# Designing a nanobody against the phosphocarrier protein HPr

Target, phosphocarrier protein HPr: MSEATRTVTVASSSGLHARPASLFVQTVTASGHQVTIAKGDKSVNAASILGLLGLGVNTGDEVVLTVSGDDAETTADSLVEFLTTDHDVA

Starting binder, a 122-residue nanobody (VHH): QVQLQESGGGLVQAGGSLRLSCAVSGSIFSRSTMGWYRQAPGKQREFVASIFIFGVARYRDSVKGRFTISRDNAKNTVYLQMNSLKPEDTAVYYCNARVRDPSRRYGFYDYWGQGTQVTVSS

This is the structural model for those sequences.
């Protein structure tokens, strides 16, 4: 069982609220991996929209991702790209 | 070496449809965010659509509802279905693969195709 950890600064203008949060949960769910996202001392299941919204991640906040499972590094890298993309601008 | 080859461009009347394809050689497809960009004469290259490895898609506002990006991981190919085409969609369309640069904390490499011409007549 492999595990990958990434520290990442969130780029979306809305942080992880509204549409970016919905898309992030969709991505985590589609990956099939167990993912934890943490801000400071609080951590939540990244597949939980309510948990994610309750974490209160704003633009420029630093979060820690923990991805578990086979090929966790690839999923972790994809989630970093997601979080560093501004989903409020197209 | 990594090569991206676009196909499916051409001349079409306004209101028509085209489907662009981009085949990717090499081993990068499964870890790449795939995208389409376009460039009209005298203008800067602009984002059209992208799709993350787990299927979340993003679109330029002016193409939302008309264009659909999809990927076929078994064929290492990304597609752009373009419906309800307008003369302003006329451009060279470029395929893009974005891949993690492991030498940088948040860095990525971009790979580009040669482009395929799309011309929409009124």
């Amino acid at each position: 069982m492999s595990e990958a950890t990434r520290t990442v600064t969130v780029a979306s203008s809305s942080g992880l609220h509204a549409r970016p949060a919905s898309l992030f949960v969709q991505t985590v769910t589609a990956s099939g991996h167990q993912v934890t996202i943490a801000k400071g001392d609080k951590s939540v299941n990244a597949a939980s929209i309510l948990g994610l919204l309750g974490l209160g991640v704003n633009t420029g906040d630093e979060v820690v991702l923990t991805v578990s499972g086979d090929d966790a590094e690839t999923t972790a890298d994809s989630l970093v790209e997601f979080l560093t993309t501004d989903h409020d601008v197209a | 070496q990594v090569q991206l080859q676009e196909s499916g461009g051409g001349l079409v009347q306004a209101g028509g449809s085209l489907r662009l394809s981009c085949a990717v050689s090499g081993s990068i497809f499964s870890r790449s965010t795939m995208g389409w960009y376009r460039q009209a004469p005298g203008k800067q290259r602009e984002f059209v659509a992208s799709i993350f490895i787990f299927g979340v898609a993003r679109y330029r506002d002016s193409v939302k509802g008309r264009f659909t990006i999809s990927r076929d991981n078994a064929k290492n190919t990304v597609y752009l279905q373009m419906n309800s085409l307008k003369p302003e969609d006329t451009a060279v369309y470029y395929c893009n693969a974005r891949v993690r640069d492991p030498s940088r904390r948040y860095g990525f490499y971009d790979y580009w195709g040669q482009g395929t011409q799309v011309t929409v007549s009124s």

The site lay across two helical stretches of the target, Arg19 to Ser31 and Thr74 to Thr84, and continued into the loop carrying Thr85, His87 and Ala90. The binder approached it mainly through CDR2 and CDR3. Residues are numbered sequentially along each chain, not by an antibody scheme.

All structures and binding outcomes here were computed from models, not measured. Each trial edited the incumbent, the best binder up to that point, and was compared with it.

## The loops around the target's C-terminal end

In trial 1, the prediction was that, were the binder to take on p.Arg105Pro, binding would stay about the same. In CDR3, Arg105 had hydrogen-bonded to the backbone of target Thr7, whereas proline made no lasting contact. That bond seemed dispensable, and the starting design remained the incumbent.

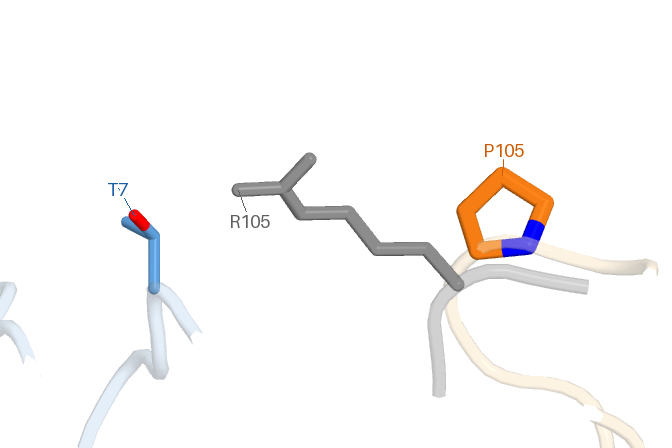
The p.Arg105Pro edit near target Thr7, with the old side chain gray, the new one orange and target residues blue. Each close-up shows one of several predicted models, with close polar atoms joined by dashes; a bond that most other predictions lack is treated as absent in the text.

In trial 2, the p.Phe52Leu variant was predicted to underperform the incumbent by a wide margin. The CDR2 ring had rested against target Glu81, Phe82 and His87, and with leucine no reliable complex emerged. The smaller side chain may have lost that packing without supplying another interaction.

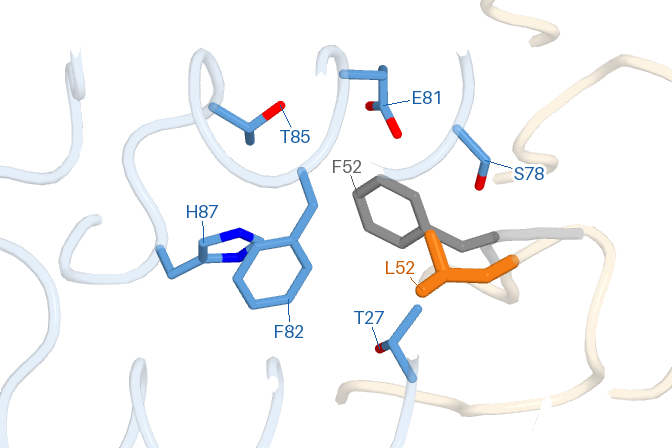
The p.Phe52Leu edit among target Thr27, Glu81, Phe82 and His87.

In trial 3, p.Ile53Pro with p.Tyr106Arg rendered the binder far less potent in the model. Ile53 in CDR2 had leaned on target Ser78, while Tyr106 in CDR3 had bonded to the backbone of target Thr7 and covered Val8, Val80 and Thr84. The variant could not be placed with confidence. Proline might have distorted its loop, or arginine might have suited the largely nonpolar patch poorly.

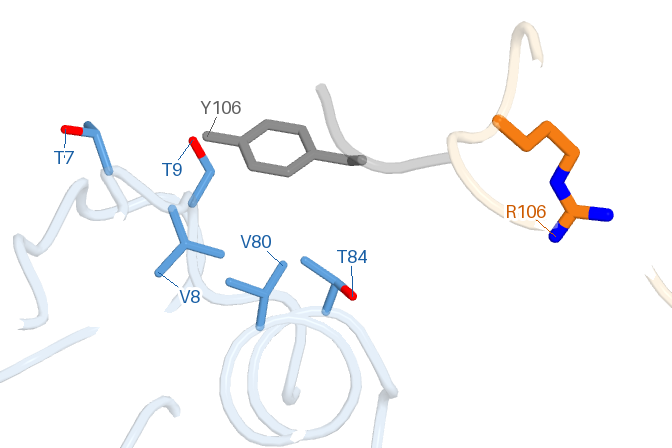
The p.Tyr106Arg edit, laid onto the earlier design's pose, near target Thr7, Val8, Val80 and Thr84.

In trial 4, predicted binding for p.Tyr59Gly was about equal to the incumbent's. This CDR2 tyrosine had only grazed target Ala90, and glycine made no steady contact. Binder Arg58 lost its contacts with target His87 and Val89, while binder Tyr106 gained a bond to the backbone of target Val8. The ring appeared to contribute little, and the edit was not kept.

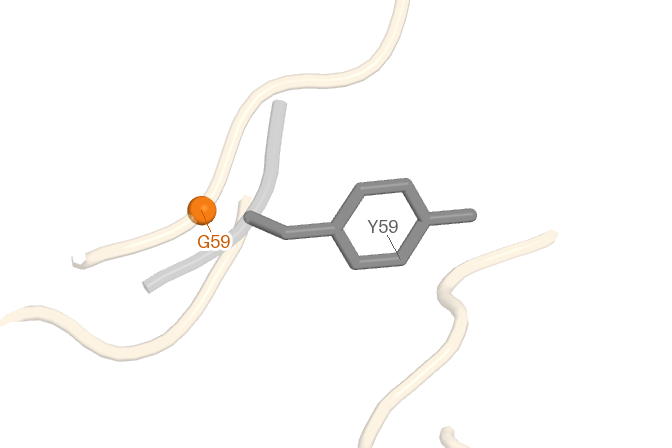
The p.Tyr59Gly edit, with no target residue close enough to draw.

## CDR2 and CDR1 across the helices

In trial 5, with p.Phe54Gln present, modelled binding appeared essentially unaffected. Binder Phe54 had spanned both helical stretches, touching target Thr27, Ala30, Ser31, Thr75 and Ser78. Glutamine retained the first three and hydrogen-bonded to Ser78. On this hydroxyl-rich surface, a polar bond may have made up for reduced packing. The incumbent stayed.

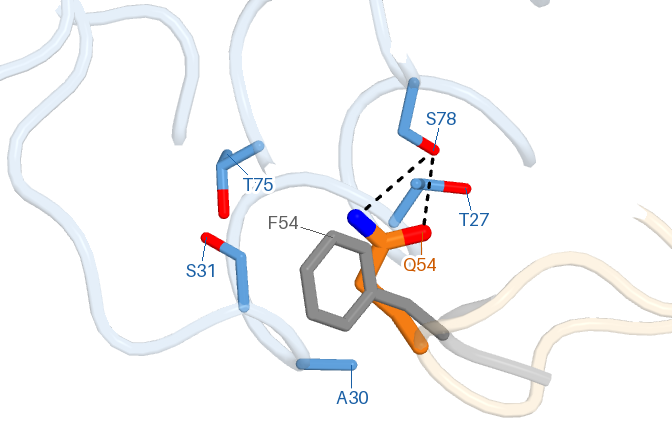
The p.Phe54Gln edit beside target Thr27, Ala30, Ser31, Thr75 and Ser78.

In trial 6, adopting p.Phe52Asn and p.Arg58Glu together gave an expected improvement in binding. Asn52 gave up the ring's packing and hydrogen-bonded to target Thr27. Binder Arg58 had touched target Thr85 and His87 and bonded to the Val89 backbone; Glu58 instead lay against Leu23 and His87 and hydrogen-bonded to the histidine.

An aromatic residue at binder position 52 thus seemed unnecessary in this combination, perhaps because asparagine offered a polar bond that leucine could not. An acid at 58 also plausibly suited the neighborhood of target Arg19. Neither edit could be credited alone, and both entered the new incumbent.

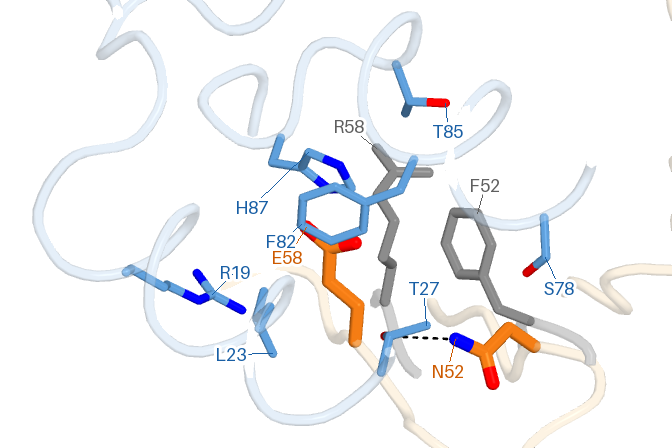
The p.Arg58Glu and p.Phe52Asn edits near target Arg19, Leu23, Thr27 and His87.

In trial 7, the variant carrying p.Thr33Arg and p.Phe54Tyr paralleled the incumbent in predicted binding. In CDR1, Arg33 replaced threonine's hydrogen bond to target Glu81 with packing and a salt bridge. Binder Tyr54 bonded to target Thr75 but lost contact with Thr27. The edits could each have been neutral or could have offset one another, and neither was kept.

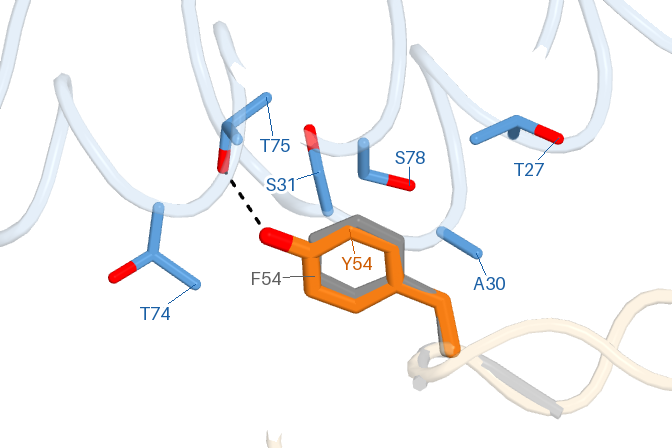
The p.Phe54Tyr edit near target Thr27, Ala30, Ser31 and Thr75.

In trial 8, p.Thr33His with p.Ile53Gln left the binder less potent by prediction. His33 preserved the hydrogen bond to target Glu81 and added packing, while Gln53 exchanged isoleucine's packing on target Ser78 for a hydrogen bond. Binder Phe54 also gained contact with Ser78. These reasonable-looking contacts did not explain the loss.

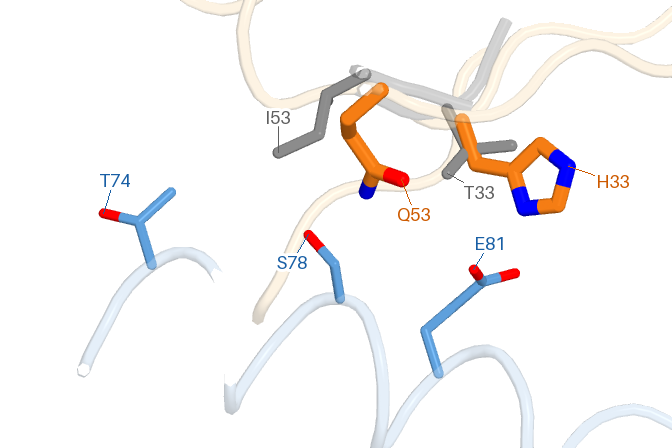
The p.Ile53Gln and p.Thr33His edits near target Thr74, Ser78 and Glu81.

In trial 9, computed binding for p.Val56Arg was far worse than the incumbent's. The CDR2 valine had sat against target Gln26, and arginine yielded no dependable pose. A long, charged side chain may have been hard to fit so close to the helix.

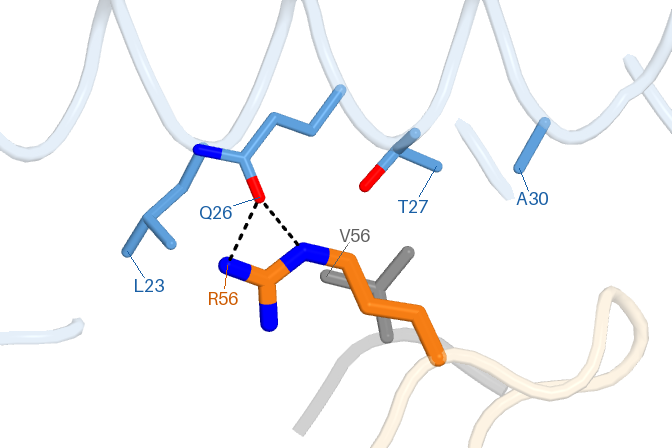
The p.Val56Arg edit facing target Leu23, Gln26, Thr27 and Ala30.

In trial 10, in the presence of p.Thr33Ser and p.Phe54Leu, modelled binding appeared greatly diminished. Binder Thr33 had bonded to target Glu81, and Phe54 had bridged the helices; the variant's placement was uncertain. Leucine offered neither a broad ring nor glutamine's hydrogen bonding, a possible cause, although the more flexible serine could also have contributed.

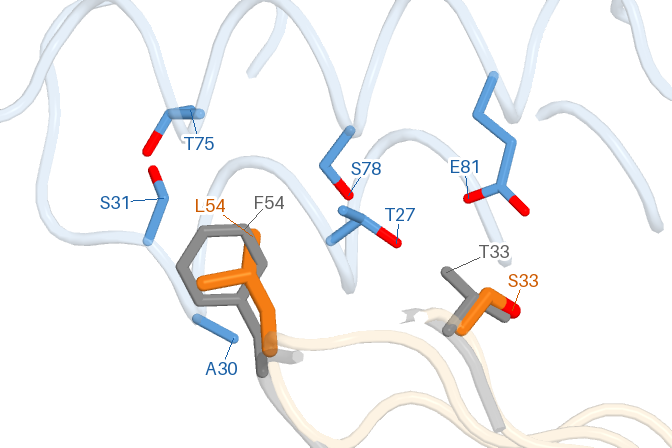
The p.Phe54Leu and p.Thr33Ser edits near target Thr27, Ala30, Thr75 and Glu81.

## CDR3 and the acidic patch

In trial 11, taking on p.Arg98Trp resulted in a large predicted loss of binding. Binder Arg98 had packed against target Glu81, and no convincing complex formed with tryptophan. The rigid indole may have crowded the helix, and it removed a positive charge beside an acid.

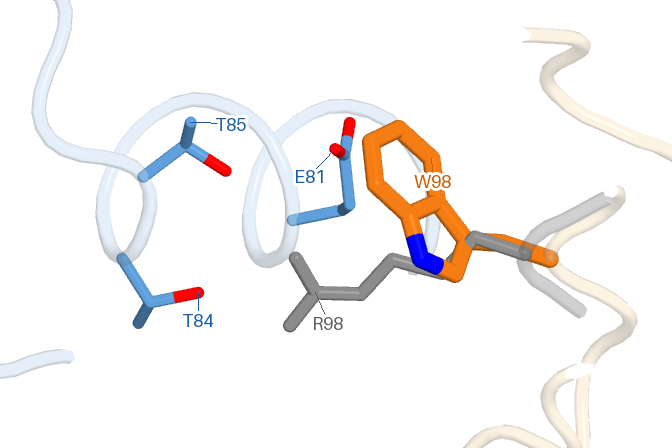
The p.Arg98Trp edit near target Glu81, Thr84 and Thr85.

In trial 12, the p.Arg100His variant outperformed the incumbent in predicted binding. Binder Arg100 had formed a salt bridge with target Asp77 but also lay close to target Arg6. Histidine still packed on Asp77 and hydrogen-bonded to it, without that meeting of like charges. Relief of repulsion plausibly outweighed the lost salt bridge, and His100 was carried forward.

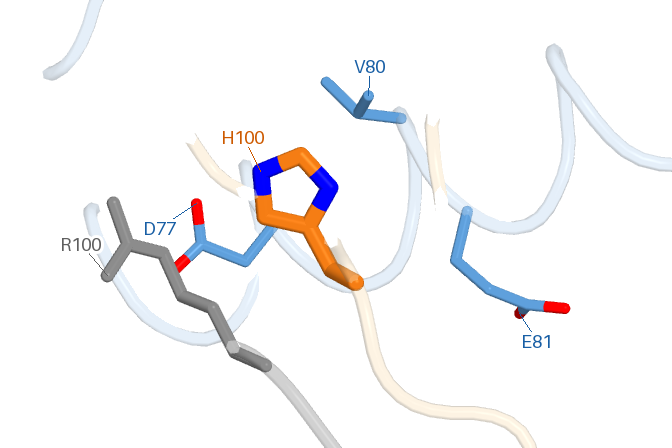
The p.Arg100His edit near target Asp77, Val80 and Glu81.

In trial 13, p.Arg98His made the binder less potent in the model. Histidine packed on target Glu81 just as arginine had, so the contacts alone did not account for the decline. Together with the tryptophan result, it suggested that arginine's charge or flexible reach mattered here, where no neighboring like charge had been evident.

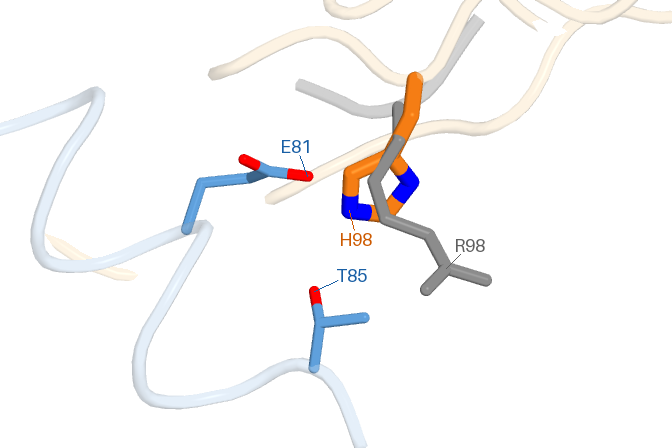
The p.Arg98His edit beside target Glu81 and Thr85.

## CDR2 from Ser78 to Arg19

In trial 14, expected binding for p.Phe54Arg fell far below the incumbent's. Phenylalanine had covered target Thr27, Ala30, Ser31 and Thr75, and with arginine the binder found no trustworthy pose. Since neutral glutamine had been tolerated earlier, the difficulty was probably charge or length on an uncharged patch, more than polarity itself.

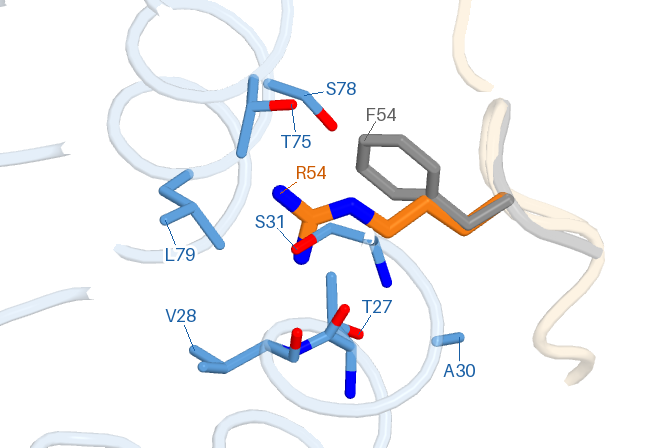
The p.Phe54Arg edit, laid onto the earlier design's pose, near target Thr27, Ala30, Ser31 and Thr75.

In trial 15, with p.Phe54Tyr and p.His100Arg present, predicted binding appeared sharply diminished. Tyr54 kept the packing on target Thr27, Ala30 and Ser31 and hydrogen-bonded to Thr75. Arg100 recovered its salt bridge with target Asp77, along with its proximity to target Arg6. Undoing the gain of trial 12 presumably explained part of the loss, and tyrosine may have added to it.

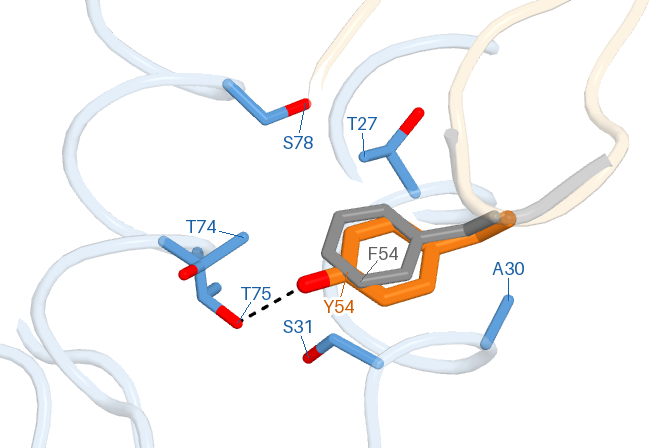
The p.Phe54Tyr edit among target Thr27, Ala30, Ser31, Thr75 and Ser78.

In trial 16, the prediction was that, were the binder to acquire p.Ile53Arg, binding would improve. Isoleucine had merely packed on target Ser78, whereas arginine hydrogen-bonded to it. Gln53 had made such a bond in the weaker pair of trial 8, so the bond alone was no guarantee. Arginine's reach, or its charge near an acidic helix, may have helped. Arg53 joined the incumbent.

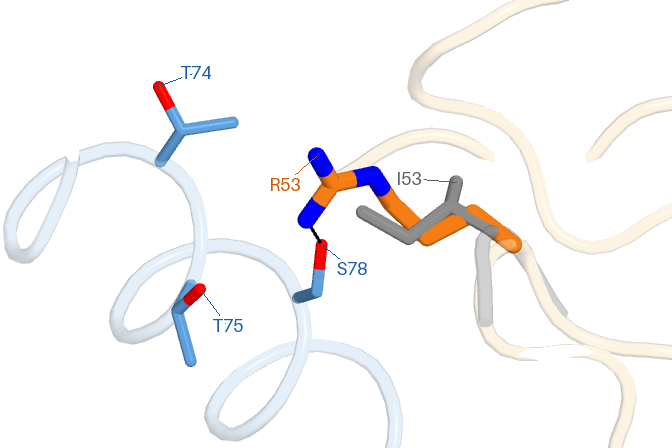
The p.Ile53Arg edit near target Thr74, Thr75 and Ser78.

In trial 17, the p.Val56Ile variant underperformed the incumbent in modelled binding. Isoleucine extended valine's contact with target Gln26 to Thr27 and Ala30, and binder Tyr106 and Phe108 gained packing too. However, the backbone of binder Tyr59 lost a hydrogen bond to target Arg19. The extra carbon may have shifted CDR2, consistent with the poor tolerance of the still larger arginine.

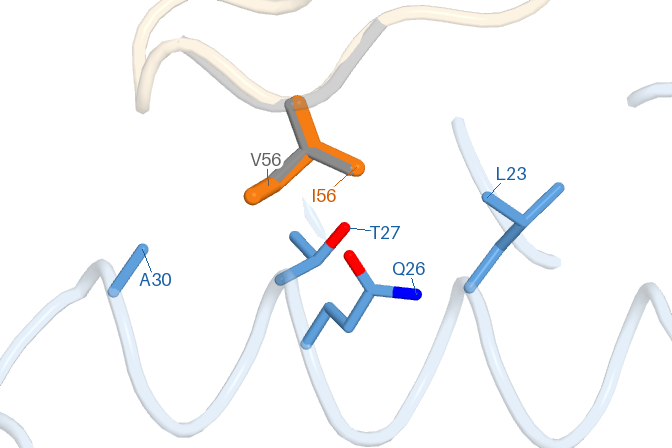
The p.Val56Ile edit against target Leu23, Gln26, Thr27 and Ala30.

In trial 18, p.Phe54Tyr with p.Tyr59Phe rendered the binder much less potent by prediction. Tyr54 bonded to target Thr75 but lost phenylalanine's packing on Thr75 and Ser78. Phe59 only brushed target Arg19, without the former backbone bond. Binder Arg53 also lost its bond to target Ser78, and binder Glu58 its salt bridge with Arg19. Both ends of CDR2 seemed to have loosened, though neither edit could be singled out.

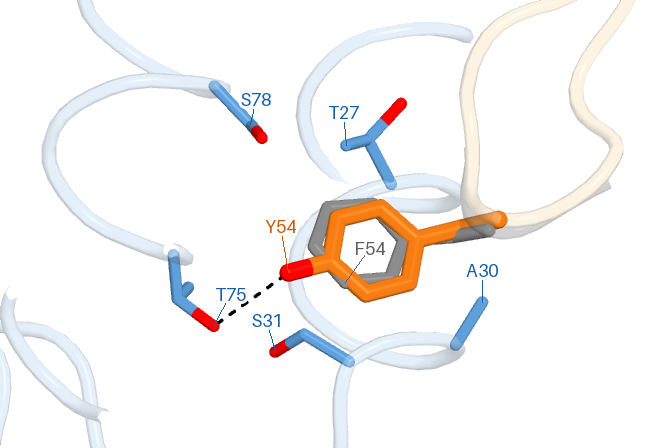
The p.Phe54Tyr edit beside target Thr27, Ala30, Ser31, Thr75 and Ser78.

## The whole interface

The best design overall came from trial 16 and carried p.Phe52Asn, p.Ile53Arg, p.Arg58Glu and p.Arg100His. It was predicted to bind far better than the starting nanobody, with a confidently modelled interface.

Final binder: QVQLQESGGGLVQAGGSLRLSCAVSGSIFSRSTMGWYRQAPGKQREFVASINRFGVAEYRDSVKGRFTISRDNAKNTVYLQMNSLKPEDTAVYYCNARVHDPSRRYGFYDYWGQGTQVTVSS

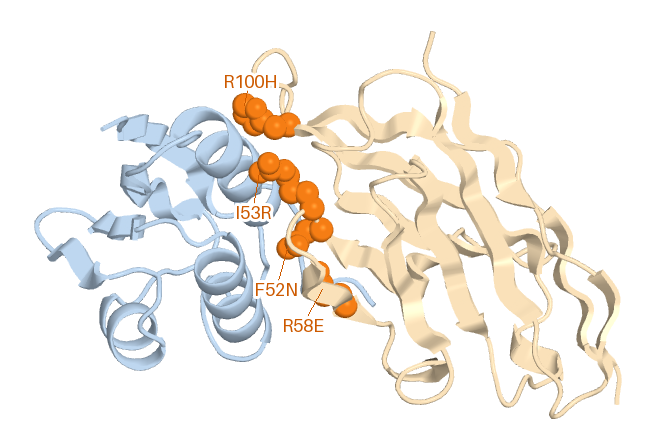
The final complex, with the target pale blue, the binder pale orange and side chains differing from the start shown as orange spheres.

The predictions favored a CDR2 that combined packing with polar anchors. Binder Phe54 covered the uncharged patch between the helices, flanked by compact Val56 on target Gln26 and by Arg53 bonding to target Ser78. Asn52 and Glu58, supported only as a pair, supplied a hydrogen bond to target Thr27 and an acid for target Arg19 and His87. Binder Asp61 and the Tyr59 backbone also engaged Arg19.

Along the acidic helix, the models favored histidine at binder position 100, against target Asp77 and Val80, and arginine at 98, against target Glu81 and Thr85. Binder Thr33 provided a hydrogen bond to Glu81, while Tyr106 and Phe108 met target Thr84.

The predictions disfavored leucine at binder position 52, arginine at 54 or 100, larger residues at 56, and rings at 98. Tyrosine at 54 never featured in an improvement, though it was never tried alone. Overall, they favored charges that suited all their target neighbors and side chains that preserved the surrounding bonds, over simply adding contacts.